One arginine stands out on this target, a helix-turn-helix protein from an unclassified Rathayibacter. It sits in a loop between helices, where both chains of the starting binder, an antibody Fv, reach it.

Target sequence: MPLEEIDPVNRAMADELVARYKGKRLNQAQLVEATGINATTMQRIMAGKSAVYVAQLFSLARALETSPEAIVEGAVRRLGDEA

Starting binder: VH: QVQLQESGPGLVAPSQSLSITCTVSGFSLSISFVNWVRQPPGKGLEWLGMIYFDGSATYNSALKSRLSISKDNSKSQVFLKMNSLHTDDTARYYCARFPLGIEAYWGQGTTVTVSS VL: DIVLTQSPASLSASVGETVTITCRASGNVRNELAWYQQKQGKSPQLLVYYASRLADGVPSRFSGSGSGTQYSLKINSLQPDDFGSYYCQHNYGTTTFGGGTKLEIK

Folding the sequences together gives this model.
Amino acid sequence: MPLEEIDPVNRAMADELVARYKGKRLNQAQLVEATGINATTMQRIMAGKSAVYVAQLFSLARALETSPEAIVEGAVRRLGDEA
Amino acid sequence: QVQLQESGPGLVAPSQSLSITCTVSGFSLSISFVNWVRQPPGKGLEWLGMIYFDGSATYNSALKSRLSISKDNSKSQVFLKMNSLHTDDTARYYCARFPLGIEAYWGQGTTVTVSS
Amino acid sequence: DIVLTQSPASLSASVGETVTITCRASGNVRNELAWYQQKQGKSPQLLVYYASRLADGVPSRFSGSGSGTQYSLKINSLQPDDFGSYYCQHNYGTTTFGGGTKLEIK
């Protein structure tokens, strides 16, 4: 497996989270503050390079004014589209 | 129990500024967002803006130049200020919270009439 | 910014009838679409969230459907208490409301 390959699930989650926080006119520093997820982990999550733990998913959902279910569903739809 | 309550001036003259206070209870402003929404008589709901947990705010782009939202976490209060009032700004003004996208809490609203 | 176009603007119906209200978004709102009921002089009340989920205490005669850019609220067997105004709202990004639908007794 090439070193630059990203897990498709992590990429779909990252793309969904990025679309949501940019849509809310938020940035990663604000999400770090709201969630307590450290900046390095946040950057890796948003780049698709780290998985999102369940607890992190719940805190991100709260910071984005949505449900964990909505975020996961959005990611699942992205996986189906794989454009 | 989550509650929001608006308090405003009632009657304001054109060209003046509007100030409305939203007093909240049952949740902490330091971890929550609060929205401002207005409704002119007989008309629909119009989103004005939102204040984030960190005190930063975002606004309806059509109204951004006239709006300011701020808060005082220790007093559990959120403030809406609107400058350069027109008679078209006559409306019922609400503060509201939409936690997780699965709940909605609204204040009762306060009516502001812009008239000379 | 995403614009919500709600139709019809007004609707007359009788108790017992079934009505459908539509909400079209100018961009995909990813099912982050809510429906509210508002009685005259009262604050809006949440009926449906996430396009199709009923809020607590809402009778099952209300139902929401749709995805992407097209959403609907259906009210079966209208009751006297159902007359009022209805609004769609999205939270995918900033918040926007539809123009509203006034449901009146025929």

Numbering runs sequentially along each chain, not by an antibody scheme, and the arginine is target Arg25. All structures and outcomes here come from comparing computed models, not from measurements. Each candidate makes one swap in the incumbent, the best design so far.

## Candidate 1: heavy-chain S56I

Heavy-chain Ser56, in CDR-H2, hydrogen-bonds to target Gln30. In this binder, S56I is predicted to reduce binding. The variant cannot be placed reliably, but isoleucine has no hydroxyl, so loss of that bond is a plausible cause.

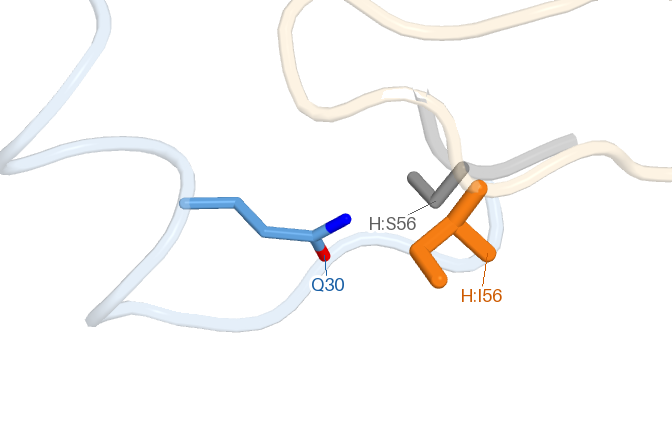
Heavy-chain S56I overlaid on the incumbent's pose near target Gln30, with the old side chain gray, the new one orange and the target blue. Only one of the repeated predictions is pictured each time, with dashes for its possible hydrogen bonds; only those that persist from model to model count as bonds in the text.

## Candidate 2: light-chain E32R

Light-chain Glu32, in CDR-L1, lies against target Arg20, forms a salt bridge with it and hydrogen-bonds to target Thr66. Checked in silico, E32R looks like a large downgrade. No dependable pose emerges. Reversing the charge probably turns attraction to Arg20 into repulsion.

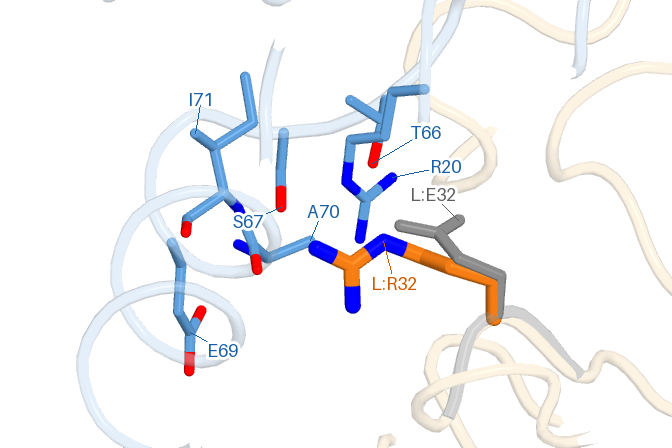
Light-chain E32R overlaid on the incumbent's pose, with target Arg20, Thr66 and Glu69 among the residues drawn.

## Candidate 3: heavy-chain F53R

Heavy-chain Phe53, in CDR-H2, rests on Gln30 and Ala34 of a target helix. Of the incumbent and the F53R variant, the better predicted binder is the incumbent. The variant's placement is uncertain, but a flat, nonpolar ring likely covers this patch better than a flexible, charged chain.

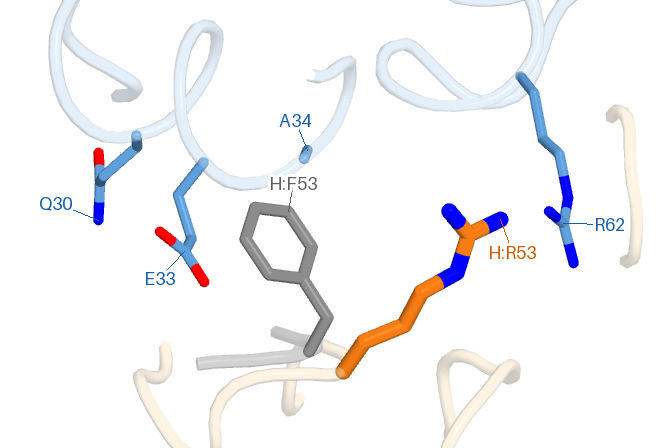
Heavy-chain F53R with target Gln30, Glu33, Ala34 and Arg62.

## Candidate 4: heavy-chain F98N

Heavy-chain Phe98, in CDR-H3, only grazes target Glu65. Per the model, F98N probably impairs recognition severely. No trustworthy pose results, and so faint a contact cannot explain the loss. The ring may instead support the antibody's own loops.

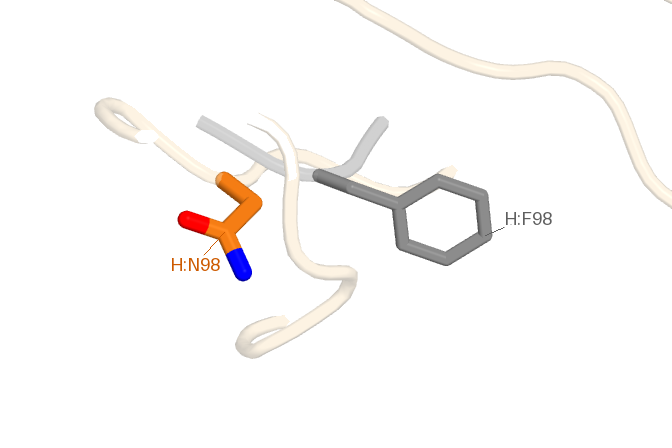
Heavy-chain F98N, with no target residue close enough to draw.

## Candidate 5: heavy-chain F98H

F98H puts a smaller, more polar ring at the same position, on the fringe of target Glu65. In this binder, the swap is predicted to reduce binding sharply. The complex is again uncertain. A ring alone seems insufficient, which suggests that phenylalanine's size and hydrophobicity matter.

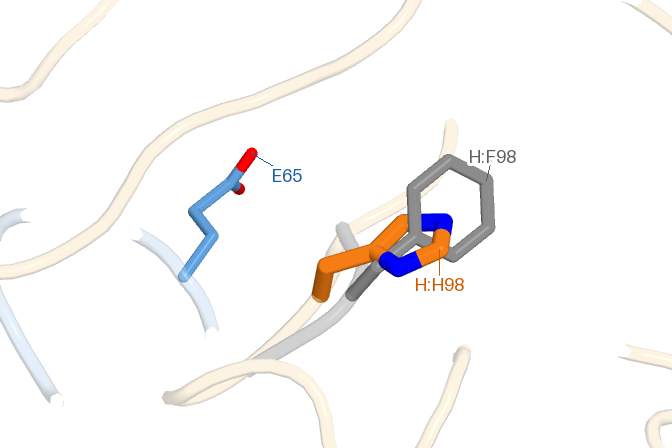
Heavy-chain F98H overlaid on the incumbent's pose near target Glu65.

## Candidate 6: light-chain T94E

Light-chain Thr94, in CDR-L3, leans on target Arg25 and shares a backbone hydrogen bond with target Gly23. Checked in silico, T94E looks like a wash, and the incumbent stays. Glutamate keeps the contact with Arg25 and adds a salt bridge to it, but the backbone bond disappears. Gain and loss may cancel.

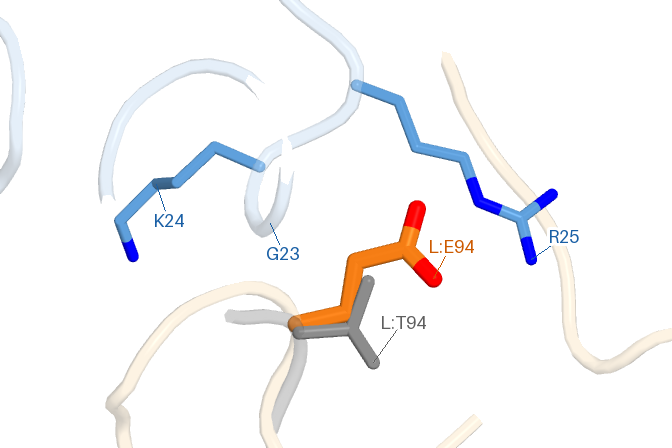
Light-chain T94E with target Gly23, Lys24 and Arg25.

## Candidate 7: heavy-chain D54V

Heavy-chain Asp54, in CDR-H2, hydrogen-bonds to target Gln30 but sits near another negative charge, target Glu33. Between the incumbent and the D54V variant, neither is the clearly better predicted binder, so aspartate remains. Valine settles against Glu33, and heavy-chain Leu100 gains contact with target Thr66. Relief from repulsion plausibly offsets the lost hydrogen bond.

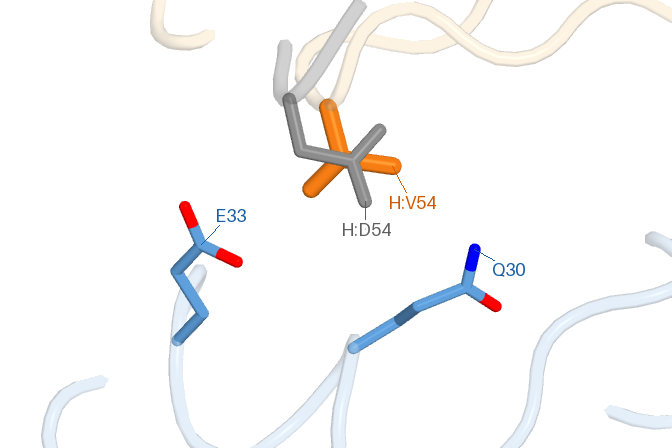
Heavy-chain D54V with target Gln30 and Glu33.

## Candidate 8: light-chain R30M

Light-chain Arg30, in CDR-L1, holds its positive charge near target Arg78. Per the model, R30M probably enhances recognition, and this candidate becomes the incumbent. Methionine fits against target Gly74 and Arg77, while heavy-chain Thr58 gains packing with target Arg25. The swap likely helps by removing repulsion and covering helix surface that glycine leaves open.

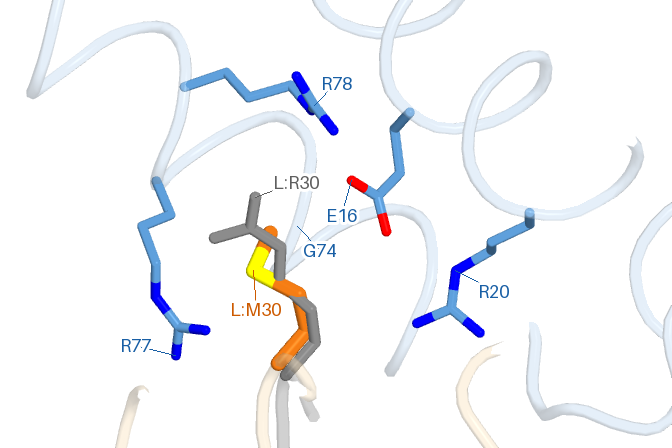
Light-chain R30M with target Glu16, Arg20, Gly74, Arg77 and Arg78.

## Candidate 9: heavy-chain F98M

Heavy-chain Phe98 still only brushes target Glu65, and F98M offers a flexible hydrophobic substitute. In this binder, the swap is predicted to reduce binding. Methionine finds no lasting target contact. Heavy-chain Leu100 now meets Glu65, but heavy-chain Gly101 loses its backbone bond to that residue, and heavy-chain Tyr52 loses its packing against target Arg25. Methionine may only partly replace the ring's support of nearby loops.

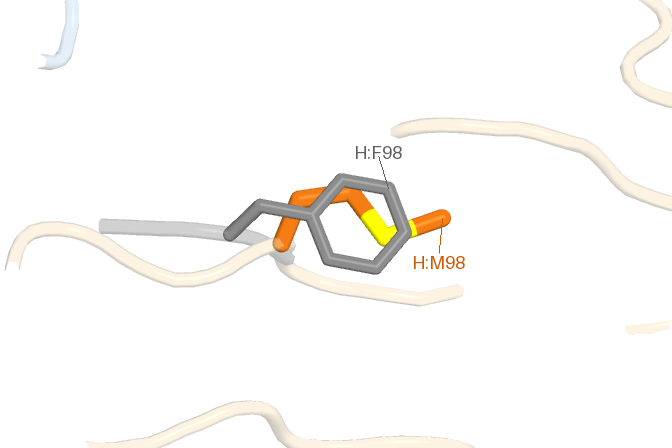
Heavy-chain F98M, with no target residue within drawing range.

## Candidate 10: light-chain N91R

Light-chain Asn91, in CDR-L3, makes only marginal contact with target Lys24 in the incumbent. Checked in silico, N91R looks like an upgrade and is carried forward. Arginine has no persistent target contact, yet heavy-chain Phe33 and light-chain Thr94 both gain packing against Lys24. The benefit may be indirect, arising from how the loops settle.

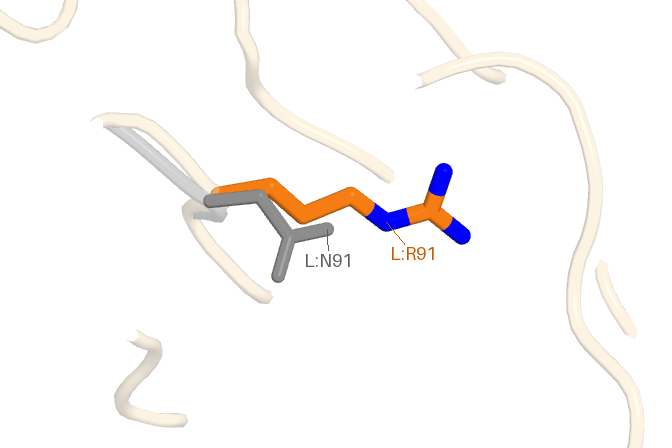
Light-chain N91R, with no target residue near enough to show.

## Candidate 11: heavy-chain P99E

Heavy-chain Pro99, in CDR-H3, skims target Glu65. Of the incumbent and the P99E variant, the incumbent is expected to bind better. Glutamate finds no steady target partner. Packing is lost between heavy-chain Phe33 and target Ala63 and between light-chain Thr94 and target Lys24, as is the bond from heavy-chain Tyr52 to the backbone of target Arg25. Proline's rigidity may keep the loop in a useful shape.

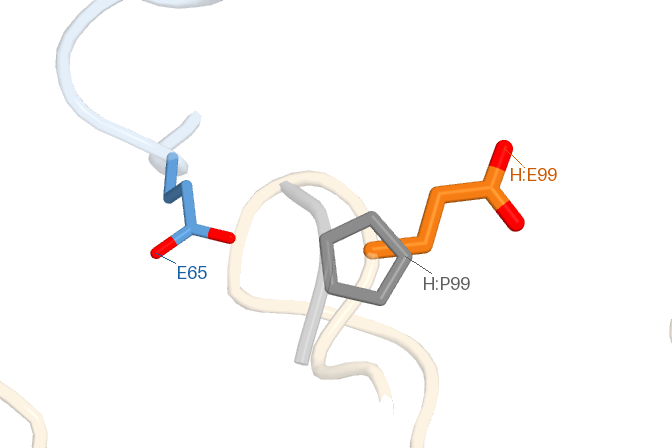
Heavy-chain P99E with target Glu65.

## Candidate 12: heavy-chain L100K

Heavy-chain Leu100, in CDR-H3, lightly contacts target Arg62, Glu65, Thr66 and Ser67. Per the model, L100K probably enhances recognition, and it joins the incumbent. Lysine only brushes the last three of these. Heavy-chain Phe33 loses its packing against target Ala63, and light-chain Gly93 its backbone bond to target Lys24. These contacts do not explain the gain, though attraction to Glu65 could contribute.

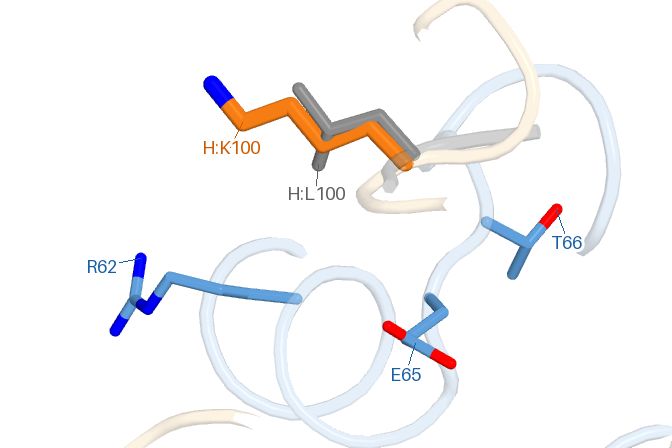
Heavy-chain L100K with target Arg62, Glu65 and Thr66.

## Candidate 13: heavy-chain I102D

Heavy-chain Ile102, in CDR-H3, has no consistent contact with the target. In this binder, I102D is predicted to boost binding, and the swap is kept. Aspartate has no such contact either, although light-chain Tyr92 now reaches target Ala19. The cause is unclear and may lie within the antibody.

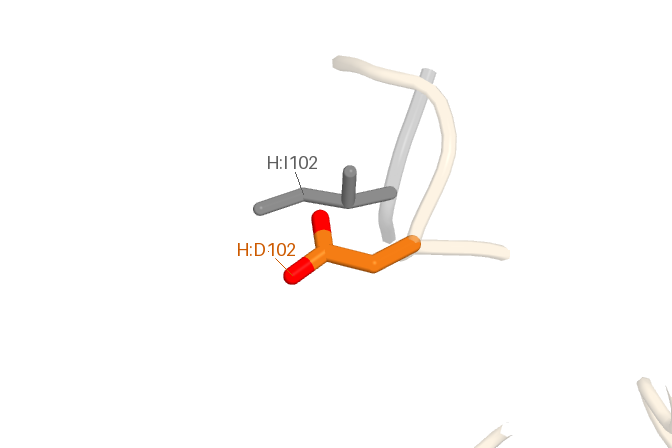
Heavy-chain I102D, with no target residue close enough to appear.

## Candidate 14: heavy-chain K100L

Heavy-chain Lys100 now rests against target Thr66, and K100L restores the original leucine. Checked in silico, the reversal looks like a large downgrade. Leucine meets Thr66 too, so that contact cannot account for the difference. Both directions of this swap suggest that the positive charge is useful.

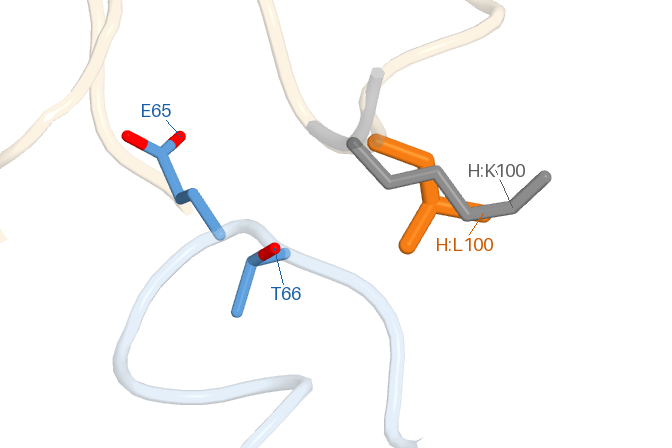
Heavy-chain K100L with target Glu65 and Thr66.

## Candidate 15: heavy-chain F98K

F98K brings a positive charge to heavy-chain position 98, where phenylalanine just reaches target Glu65. Of the two designs, the incumbent is by far the better predicted binder. The variant has no reliable pose. Any attraction to Glu65 apparently fails to make up for the large nonpolar ring, which asparagine, histidine and methionine also lack.

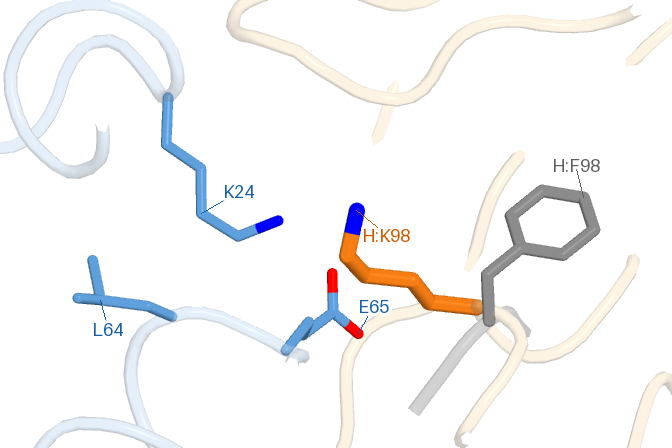
Heavy-chain F98K overlaid on the incumbent's pose, with target Lys24, Leu64 and Glu65.

## Candidate 16: heavy-chain P99Y

Heavy-chain Pro99 makes glancing contact with target Glu65 and Thr66. Per the model, P99Y probably impairs recognition. Tyrosine does lie against target Arg62 and Glu65, but as with glutamate, giving up proline's backbone constraint may cost more than the new side chain offers.

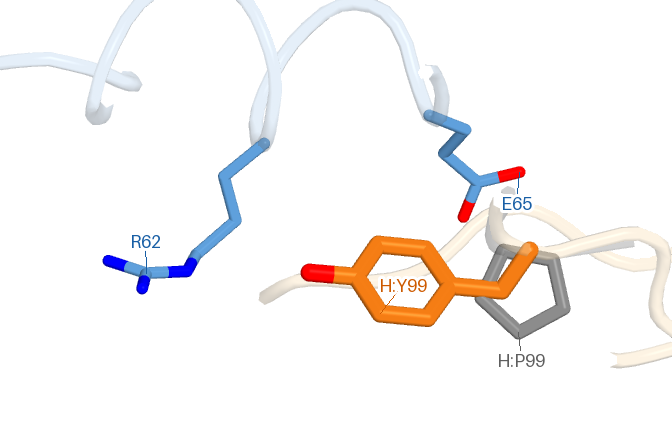
Heavy-chain P99Y with target Arg62 and Glu65.

## Candidate 17: light-chain G93Y

Light-chain Gly93, in CDR-L3, sits just within reach of target Arg20, Gly23 and Lys24. In this binder, G93Y is predicted to reduce binding greatly. Tyrosine contacts target Ala19 and Arg20, and its backbone bonds to Lys24. Heavy-chain Ile31 gains contact with target Glu33 and Ala34. Heavy-chain Tyr52 now leans on Lys24, but loses its packing with target Leu26 and its bonds to the backbone of target Lys24 and Arg25. The added bulk seems to shift the wider interface.

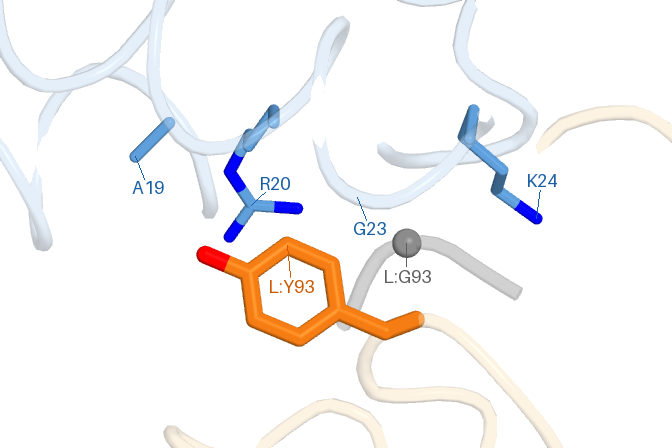
Light-chain G93Y with target Ala19, Arg20, Gly23 and Lys24.

## Candidate 18: light-chain G93L

G93L places an aliphatic side chain at the same glycine, beside target Arg20, Gly23 and Lys24. Checked in silico, it looks like a major downgrade. Leucine meets Gly23 and makes a backbone bond to Lys24. Heavy-chain Phe33 gains a backbone bond to target Glu65, and heavy-chain Phe53 trades target Glu33 for Leu26. However, heavy-chain Tyr52 and Ser56 lose their hydrogen bonds to target Arg25 and Gln30, respectively. Bulk here again appears to unsettle CDR-H2.

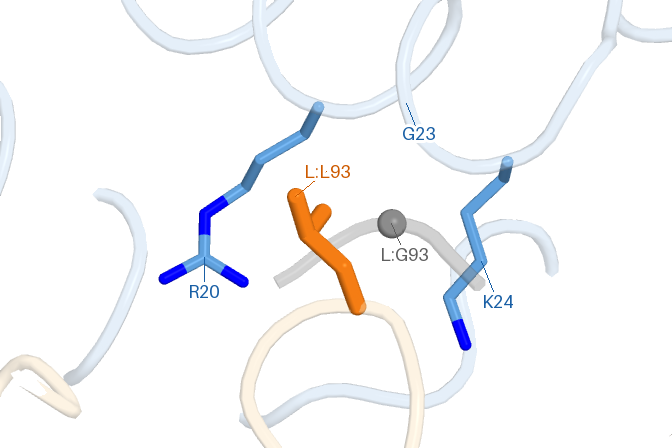
Light-chain G93L with target Arg20, Gly23 and Lys24.

## The resulting design

The best design is candidate 13, which carries light-chain R30M and N91R with heavy-chain L100K and I102D. It is predicted to bind far better than the start, and its interface is modelled with confidence.

Final binder: VH: QVQLQESGPGLVAPSQSLSITCTVSGFSLSISFVNWVRQPPGKGLEWLGMIYFDGSATYNSALKSRLSISKDNSKSQVFLKMNSLHTDDTARYYCARFPKGDEAYWGQGTTVTVSS VL: DIVLTQSPASLSASVGETVTITCRASGNVMNELAWYQQKQGKSPQLLVYYASRLADGVPSRFSGSGSGTQYSLKINSLQPDDFGSYYCQHRYGTTTFGGGTKLEIK

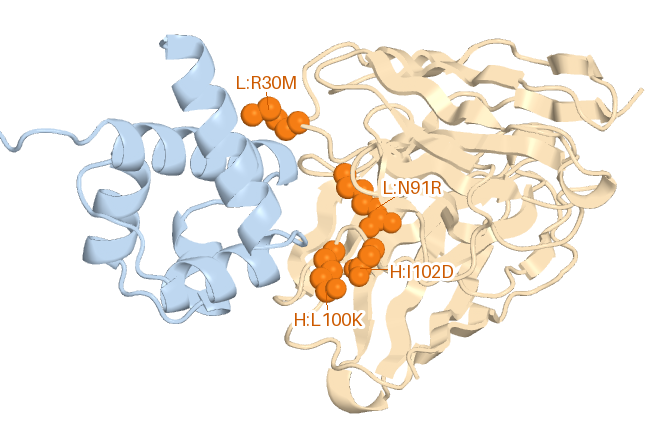
The whole final complex, with the target pale blue, the binder pale orange and the side chains that differ from the start as orange spheres.

## What this target wants

The predictions favor a binder that grips the target's Arg25 loop with both chains. Light-chain Asp1, in the framework, supplies a salt bridge, while heavy-chain Tyr52, Thr58 and Tyr59 and light-chain Thr94 supply hydrogen bonds. On either side, target Arg20 calls for an acid at light-chain position 32, and target Gln30 suits a small hydrogen-bonding residue at heavy-chain position 56. Aromatic rings provide much of the packing, through heavy-chain Phe33 and Phe53 and light-chain Tyr50 and Tyr92. Near target Gly74 and Arg78, light-chain position 30 does better with an uncharged, hydrophobic side chain.

The models also favor several residues with little direct contact: heavy-chain Phe98, Pro99, Lys100 and Asp102, and light-chain Arg91 and Gly93. They argue against positive charges facing target Arg20 or Arg78, against bulk at light-chain position 93, and against replacing the phenylalanine or proline of CDR-H3, even when the replacement touches more of the target.